The target is a DUF4160 domain-containing protein from Coriobacteriia, possibly a single domain of it.

Target sequence: MMMSPNVMRYRNFSIGFFSDEGSEPVHVHVWVGSDRSVSSKFWIKKDGVELAHNKARIADRDLSKIEKYLVLNRQMIIARWYEYFEM

Starting minibinder sequence: QSEEEISENRAAFLRVLRRIMRRKAEKNGEPPPSEEAIRKRYRIFDDIDRNGSDEELREAYRALRA

Predicted starting complex, target first:
Amino acid sequence: MMMSPNVMRYRNFSIGFFSDEGSEPVHVHVWVGSDRSVSSKFWIKKDGVELAHNKARIADRDLSKIEKYLVLNRQMIIARWYEYFEM
Amino acid sequence: QSEEEISENRAAFLRVLRRIMRRKAEKNGEPPPSEEAIRKRYRIFDDIDRNGSDEELREAYRALRA
């Protein structure tokens, strides 16, 4: 059972890490409301953000807004990634 | 993106950077980093964000924790 703190919240979305994924490229999971059973995933790069999958079935309009929010905060997210995984 | 949003995002990143540097100093039994040391490190990350590559960023975090 993997638990991680939220990195940030945006509207009714929670954004964070899974603790067993430190060997992968930098990414975040996005959960909708209180439902933690499924997430959508974004890769976070220095130059931008890329949707990996949308298993949480977030509407396209919201995906676009989430993406913009992630891009705006990418430096902080990347810093939190390296802090959490101690790379 | 507005100037206020840029300022807030910069502050959020700087807060994390300061925490990482303080934790490293504490782990090594050293005094906390000066504001000048933190500012110097911030300028390195700021330059990479504008002009660098993902590889340079990875190396910068490795150096931060070395």
């Amino acid at each position: 059972m993997m638990m991680s703190p939220n990195v940030m919240r945006y509207r009714n979305f929670s954004i964070g890490f899974f603790s067993d994924e430190g060997s992968e490229p930098v990414h975040v999971h996005v959960w909708v409301g209180s439902d933690r059973s499924v997430s959508s995933k974004f890769w976070i790069k220095k130059d931008g953000v890329e949707l990996a999958h949308n298993k949480a079935r977030i509407a396209d309009r919201d995906l676009s807004k989430i993406e913009k929010y992630l891009v705006l905060n990418r430096q902080m997210i990347i810093a939190r990634w390296y802090e959490y995984f101690e790379m | 993106q507005s100037e206020e949003e840029i300022s807030e995002n910069r502050a959020a990143f700087l807060r994390v950077l300061r925490r990482i540097m303080r934790r490293k100093a504490e782990k090594n039994g050293e005094p906390p980093p000066s504001e000048e040391a933190i500012r110097k490190r911030y300028r390195i990350f700021d330059d990479i964000d504008r002009n660098g590559s993902d590889e340079e960023l990875r190396e910068a975090y490795r150096a931060l924790r070395a």

Every structure and outcome here was predicted computationally, and no binding was measured.

The first variant changed the binder's Tyr42 to Trp and Arg65 to Thr, and predicted binding was stronger. Arg65, in helix 3, had lain against the target's Glu86 and Met87 and hydrogen-bonded to their backbone. Threonine made no lasting contact, nor did either residue at position 42 in helix 2, so the contacts did not explain the gain. Both changes entered the current lead.

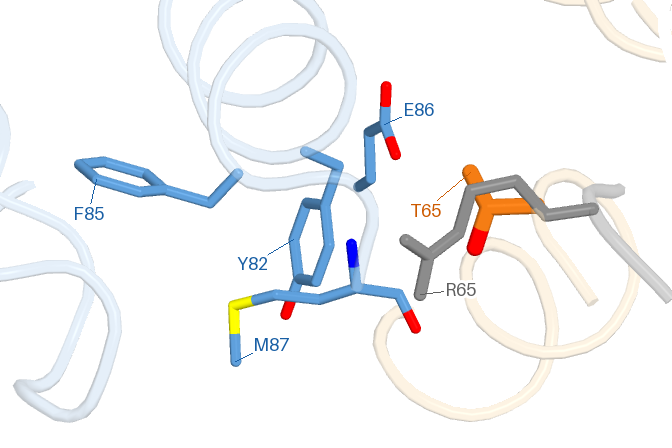
Arg65 to Thr near the target's Tyr82, Glu86 and Met87, with the old side chain gray, the new one orange and target residues blue. Here and below, any dashes link polar atoms that lie close in one sampled model; the text goes by what most predictions agree on, which may be fewer bonds.

Asp54 to Glu, in helix 3, had a positive predicted effect. Glutamate preserved the hydrogen bond to the backbone of the target's Lys46 and also rested against Lys45 and Lys46. Its extra methylene probably gave it better reach along these positively charged neighbors. The binder's Gln1 lost touch with target Leu72, and Glu54 was carried forward.

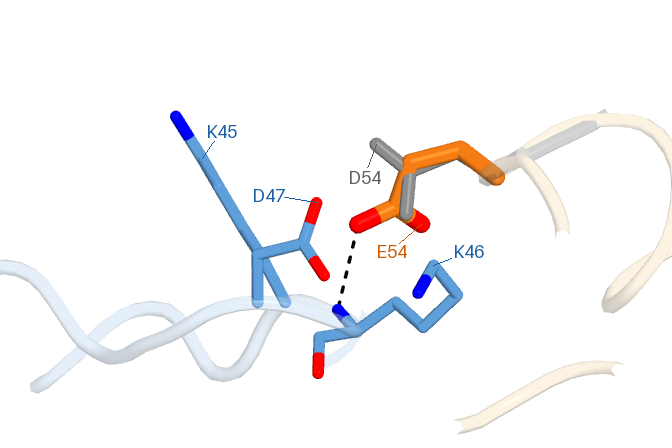
Asp54 to Glu beside the target's Lys45, Lys46 and Asp47.

With Val16 to Ile and Lys27 to Arg, both in helix 1, the variant was expected to be a weaker binder. Isoleucine met the same target residues as valine, Ala79 and Arg80, while position 27 stayed clear of the target. The binder's Asp49 stopped leaning on target Gln75, perhaps reflecting a shift in fit. Neither change was kept.

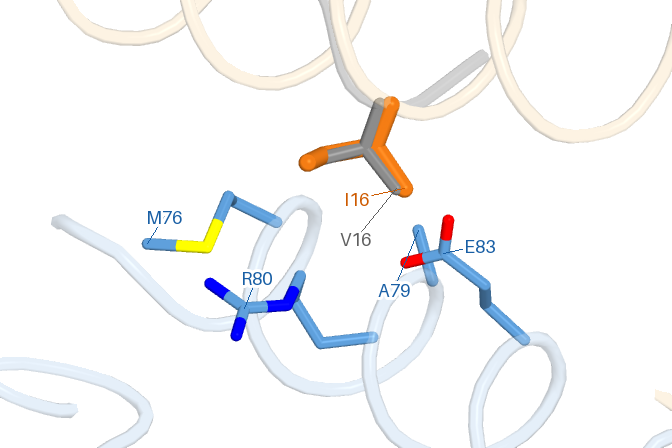
Val16 to Ile with the target's Met76, Ala79, Arg80 and Glu83.

Phe45 to Thr in helix 2, together with Tyr61 to Phe in helix 3, made predicted binding much weaker. Phe61 still covered the target's Ile78, Ala79 and Tyr82, but lacked the hydroxyl for a hydrogen bond to the Ala79 backbone. Thr45 gave up a faint contact with target Gln75. The binder's Asp46 and Asp49 gained hydrogen bonds to Gln75, but its Leu57 left target Ile78. Either change could have caused this rearrangement, and both were dropped.

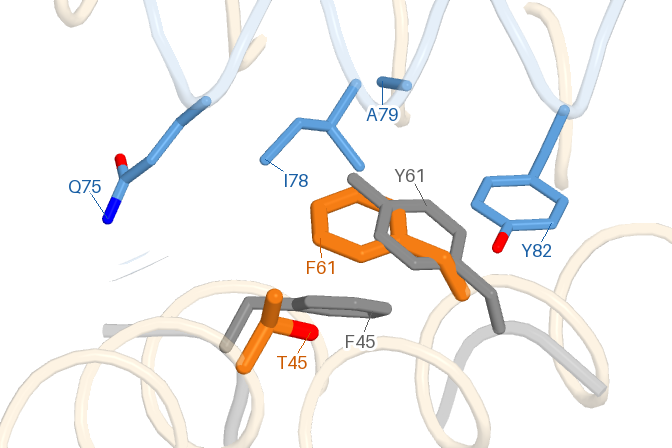
Tyr61 to Phe and Phe45 to Thr with the target's Gln75, Ile78, Ala79 and Tyr82.

The predicted effect of Ile20 to Val, in helix 1, was negative. Isoleucine had spanned the target's Glu83 and Met87, whereas valine reached only Glu83. Since this was the sole change, the missing methyl group probably cost useful nonpolar contact with methionine. Ile20 stayed.

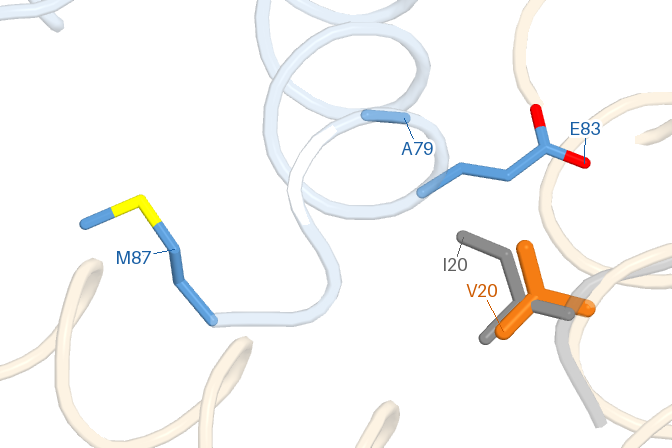
Ile20 to Val near the target's Ala79, Glu83 and Met87.

Combining Val16 to Gln with Gly52 to Asp gave much weaker predicted binding, and the binder could not be placed reliably. In the current lead, Val16 sat against the target's Ala79 and Arg80, and the loop residue Gly52 used its backbone to hydrogen-bond with target Lys46. A polar amide may have suited the first site poorly, or the loop may have needed glycine's flexibility. The pair was discarded.

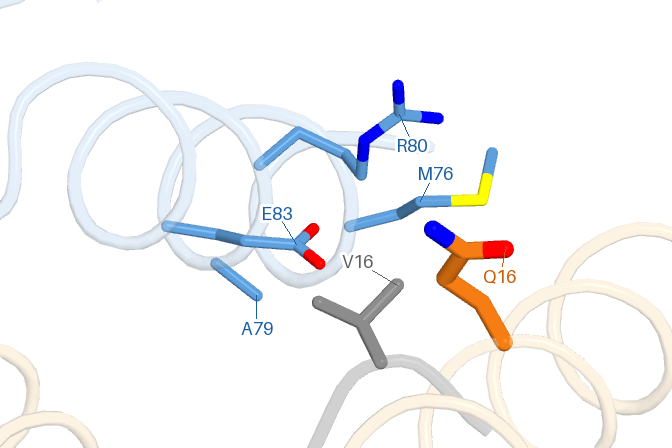
Val16 to Gln with the target's Met76, Ala79, Arg80 and Glu83.

A variant carrying Ala12 to Leu in helix 1 and Ile48 to Thr in helix 2 was expected to be a much weaker binder. Alanine had fitted against the target's Met76, yet the larger leucine only grazed Met76 and Asn73. Ile48's backbone hydrogen bond to target Lys46 gave way to a marginal contact. Leucine may have crowded the interface, or threonine may have unsettled its helix, and neither was retained.

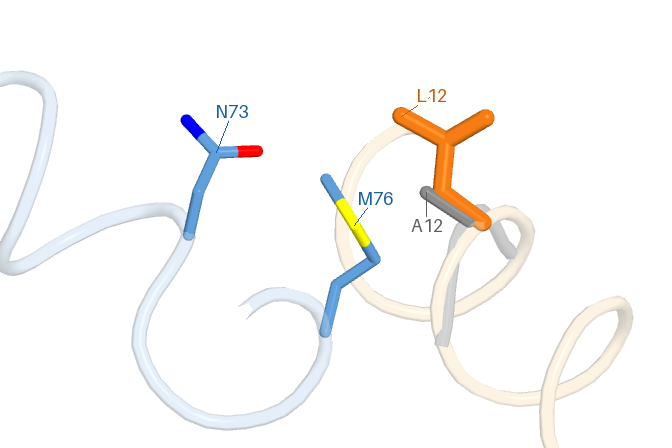
Ala12 to Leu beside the target's Asn73 and Met76.

For Phe13 to Ala in helix 1 with Asp49 to Thr in helix 2, the predicted effect was strongly negative. The phenyl ring had covered the target's Gln75, Met76 and Ala79, of which alanine reached only Gln75. Threonine still touched Gln75, but lost aspartate's salt bridge to target Arg74 and its backbone hydrogen bond to Lys46. Both losses plausibly mattered, and the current lead stood.

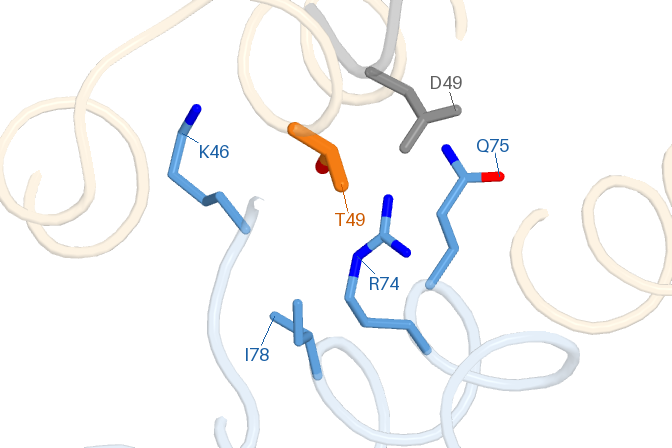
Asp49 to Thr among the target's Lys46, Arg74, Gln75 and Ile78.

Changing Lys24 to His in helix 1 and Thr65 to Asn left predicted binding about the same. Lys24 had only brushed the target's Met87, and histidine made no persistent contact. Thr65, which in the current lead had settled against target Glu86 and Met87, gave way to an asparagine that skimmed these and Tyr82. These peripheral contacts seemed to allow some latitude, but the changes were not adopted.

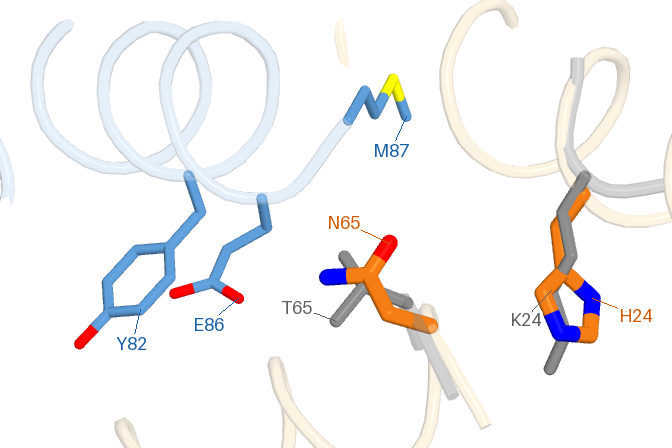
Thr65 to Asn and Lys24 to His near the target's Tyr82, Glu86 and Met87.

Predicted binding was much weaker with Phe13 to Leu and Tyr61 to Glu, and no dependable binding arrangement emerged. The two binder rings had met the target's helix from Gln75 to Tyr82, sharing Ala79. Leucine offered less surface, and glutamate brought a charge to a largely nonpolar patch, so either could have undermined the fit. Both rings were retained.

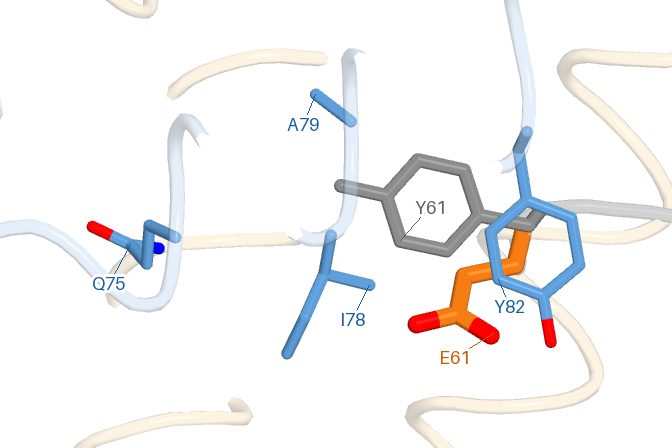
Tyr61 to Glu, overlaid on the earlier design's pose, with the target's Gln75, Ile78, Ala79 and Tyr82.

With Asn9 to Val in helix 1 and Arg62 to Leu in helix 3, the variant was expected to be a stronger binder. Valine stayed against the target's Leu72, giving up asparagine's hydrogen bond to its backbone. Arg62 had made no stable contact, but leucine lay on target Tyr82 and Glu86, and the binder's Thr65 also reached Tyr82. Added nonpolar contact probably outweighed the lost hydrogen bonds, which included that of Tyr61 to target Ala79. Both changes joined the current lead, their separate contributions unknown.

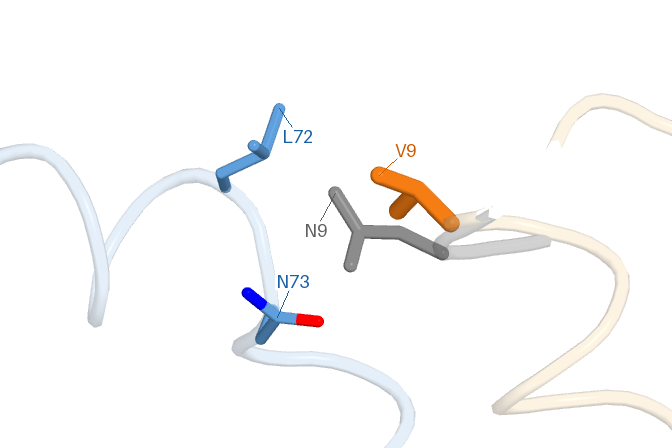
Asn9 to Val beside the target's Leu72 and Asn73.

Val16 to Ile, paired this time with Leu57 to Val in helix 3, had a strongly negative predicted effect and left the binder's position uncertain. Leu57 had bridged the target's Lys46 and Ile78. Valine is shorter and less favorable in helices, so it may have failed to fill that space, although Ile16 could also have contributed. Neither was carried forward.

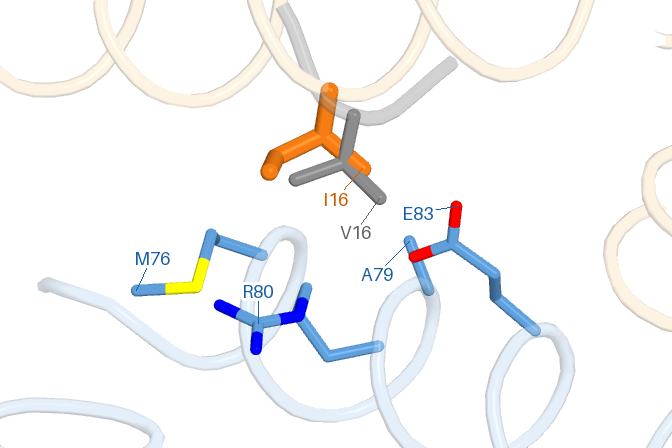
Val16 to Ile with the target's Met76, Ala79, Arg80 and Glu83.

Lys24 to Ala with Leu57 to Ala gave weaker predicted binding. Position 24 kept its light touch on the target's Met87. Ala57 still met target Lys46 but fell short of Ile78, and the binder's Glu54 came near the like-charged target Asp47. Lost hydrophobic contact at position 57 was a likely cause, though it was not tested alone. The current lead remained.

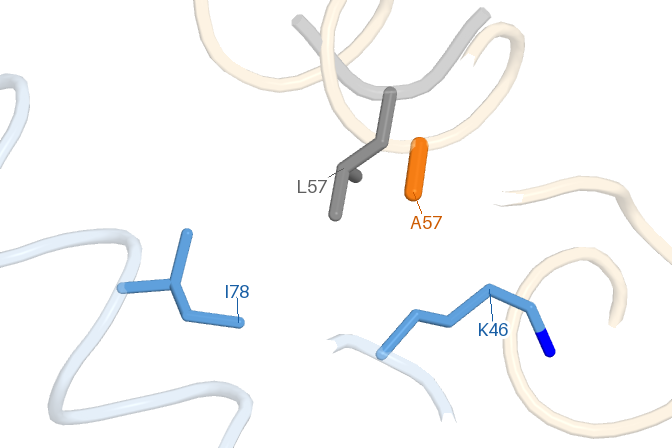
Leu57 to Ala with the target's Lys46 and Ile78.

The variant with Phe13 to Tyr and Asp49 to Ser was expected to be a much weaker binder, and its placement on the target was unresolved. Tyrosine added a hydroxyl to the ring that had rested on the target's Gln75, Met76 and Ala79, where it may have lacked room or a partner. Neutral serine could not replace the salt bridge to target Arg74. Both were set aside.

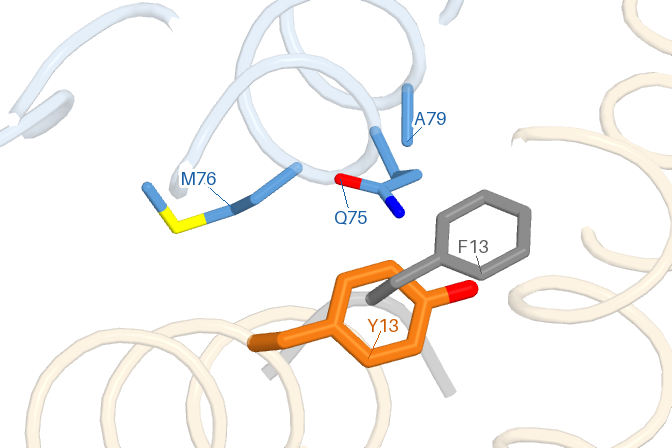
Phe13 to Tyr against the target's Gln75, Met76 and Ala79.

When Val16 to Ile was combined with Tyr61 to Phe, predicted binding was much weaker. Ile16 added contact with the target's Met76, and Phe61 kept tyrosine's neighbors. Elsewhere, the binder's Ile20, Glu54 and Leu57 parted from target Met87, Lys45 and Ile78, respectively. Tyr61 already lacked its hydrogen bond to Ala79 in the current lead, so that bond could not explain the decline. A broader shift in fit seemed more likely, and neither change was kept.

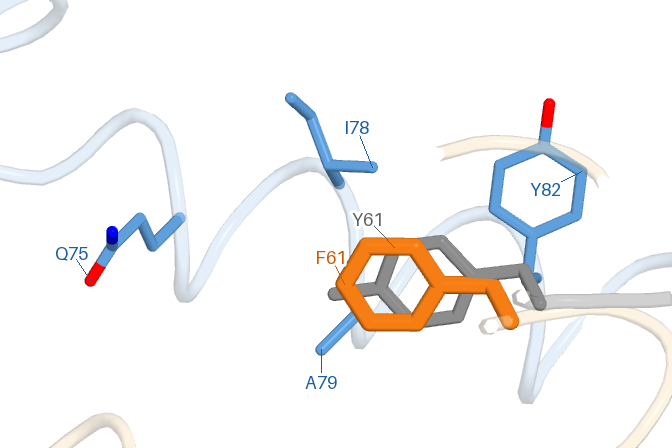
Tyr61 to Phe with the target's Gln75, Ile78, Ala79 and Tyr82.

Asp49 to Gly with Leu57 to Lys produced a large negative predicted effect, with no trustworthy model of the complex. Glycine removed the carboxylate that had paired with the target's Arg74, and may have loosened helix 2. Lysine put a positive charge where leucine had met target Lys46 and the nonpolar Ile78. The current lead was unchanged.

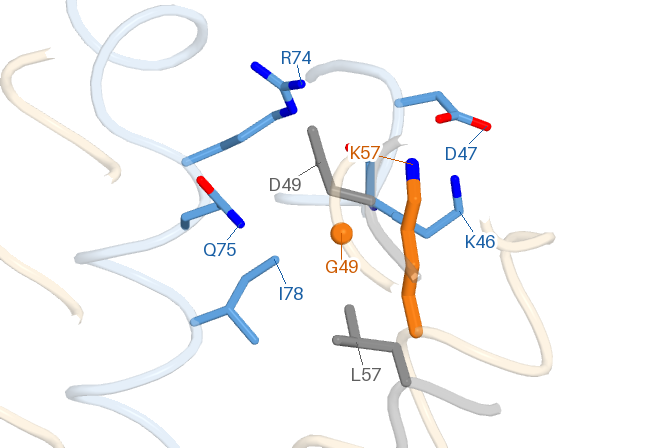
Asp49 to Gly and Leu57 to Lys, overlaid on the earlier design's pose, with the target's Lys46, Asp47, Arg74, Gln75 and Ile78.

Arg58 to Tyr and Thr65 to Arg, both in helix 3, led to much weaker predicted binding and no well-defined placement. Arg58 had just grazed the target's Tyr82, while Thr65 nestled against Tyr82, Glu86 and Met87. The new side chains may have crowded this area, although the starting design had accommodated Arg65. Both changes were dropped.

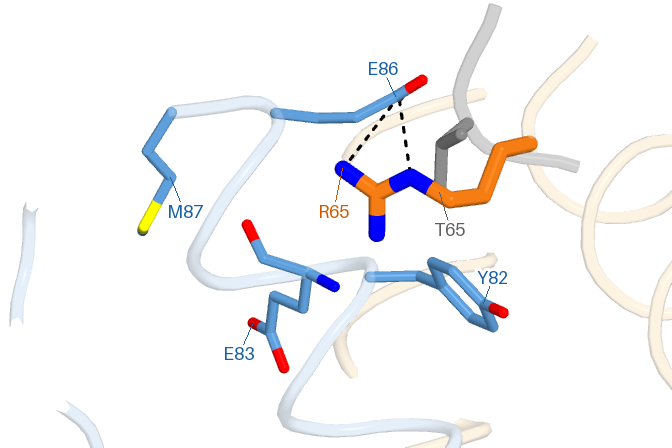
Thr65 to Arg near the target's Tyr82, Glu83, Glu86 and Met87.

The best design overall carried Asn9 to Val, Tyr42 to Trp, Asp54 to Glu, Arg62 to Leu and Arg65 to Thr. It was expected to be a much stronger binder than the starting design, and its interface was modelled with confidence.

Final sequence: QSEEEISEVRAAFLRVLRRIMRRKAEKNGEPPPSEEAIRKRWRIFDDIDRNGSEEELREAYLALTA

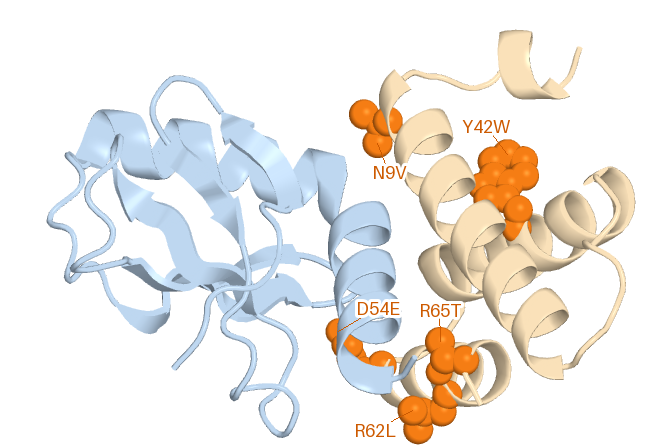
The final complex, with the target pale blue, the binder pale orange and side chains that differ from the start as orange spheres.

The predictions favored closely fitted nonpolar side chains along the target's helical surface. On the binder, these were Phe13 over Gln75, Met76 and Ala79, compact Val16 against Ala79 and Arg80, Ile20 reaching Met87, Leu57 reaching Ile78, and Tyr61 across Ile78, Ala79 and Tyr82. At the edges, they favored Val9 on Leu72 together with Leu62 on Tyr82, and a modest side chain such as Thr at position 65.

Around this core, the favored design matched the target's charges. Binder Asp49 paired with Arg74, Glu54 lay along Lys45 and Lys46, and Arg19 and Arg23 formed salt bridges to Glu83. The backbones of binder Asp49 and Gly52 also hydrogen-bonded to Lys46.

The predictions argued against shortening binder positions 20 or 57, enlarging positions 12 or 16, replacing Phe13 or Tyr61 even with similar rings, removing the acid at position 49, and putting charges in the nonpolar core. Only the changes at positions 20 and 54 were tested alone, so the other preferences remain more tentative.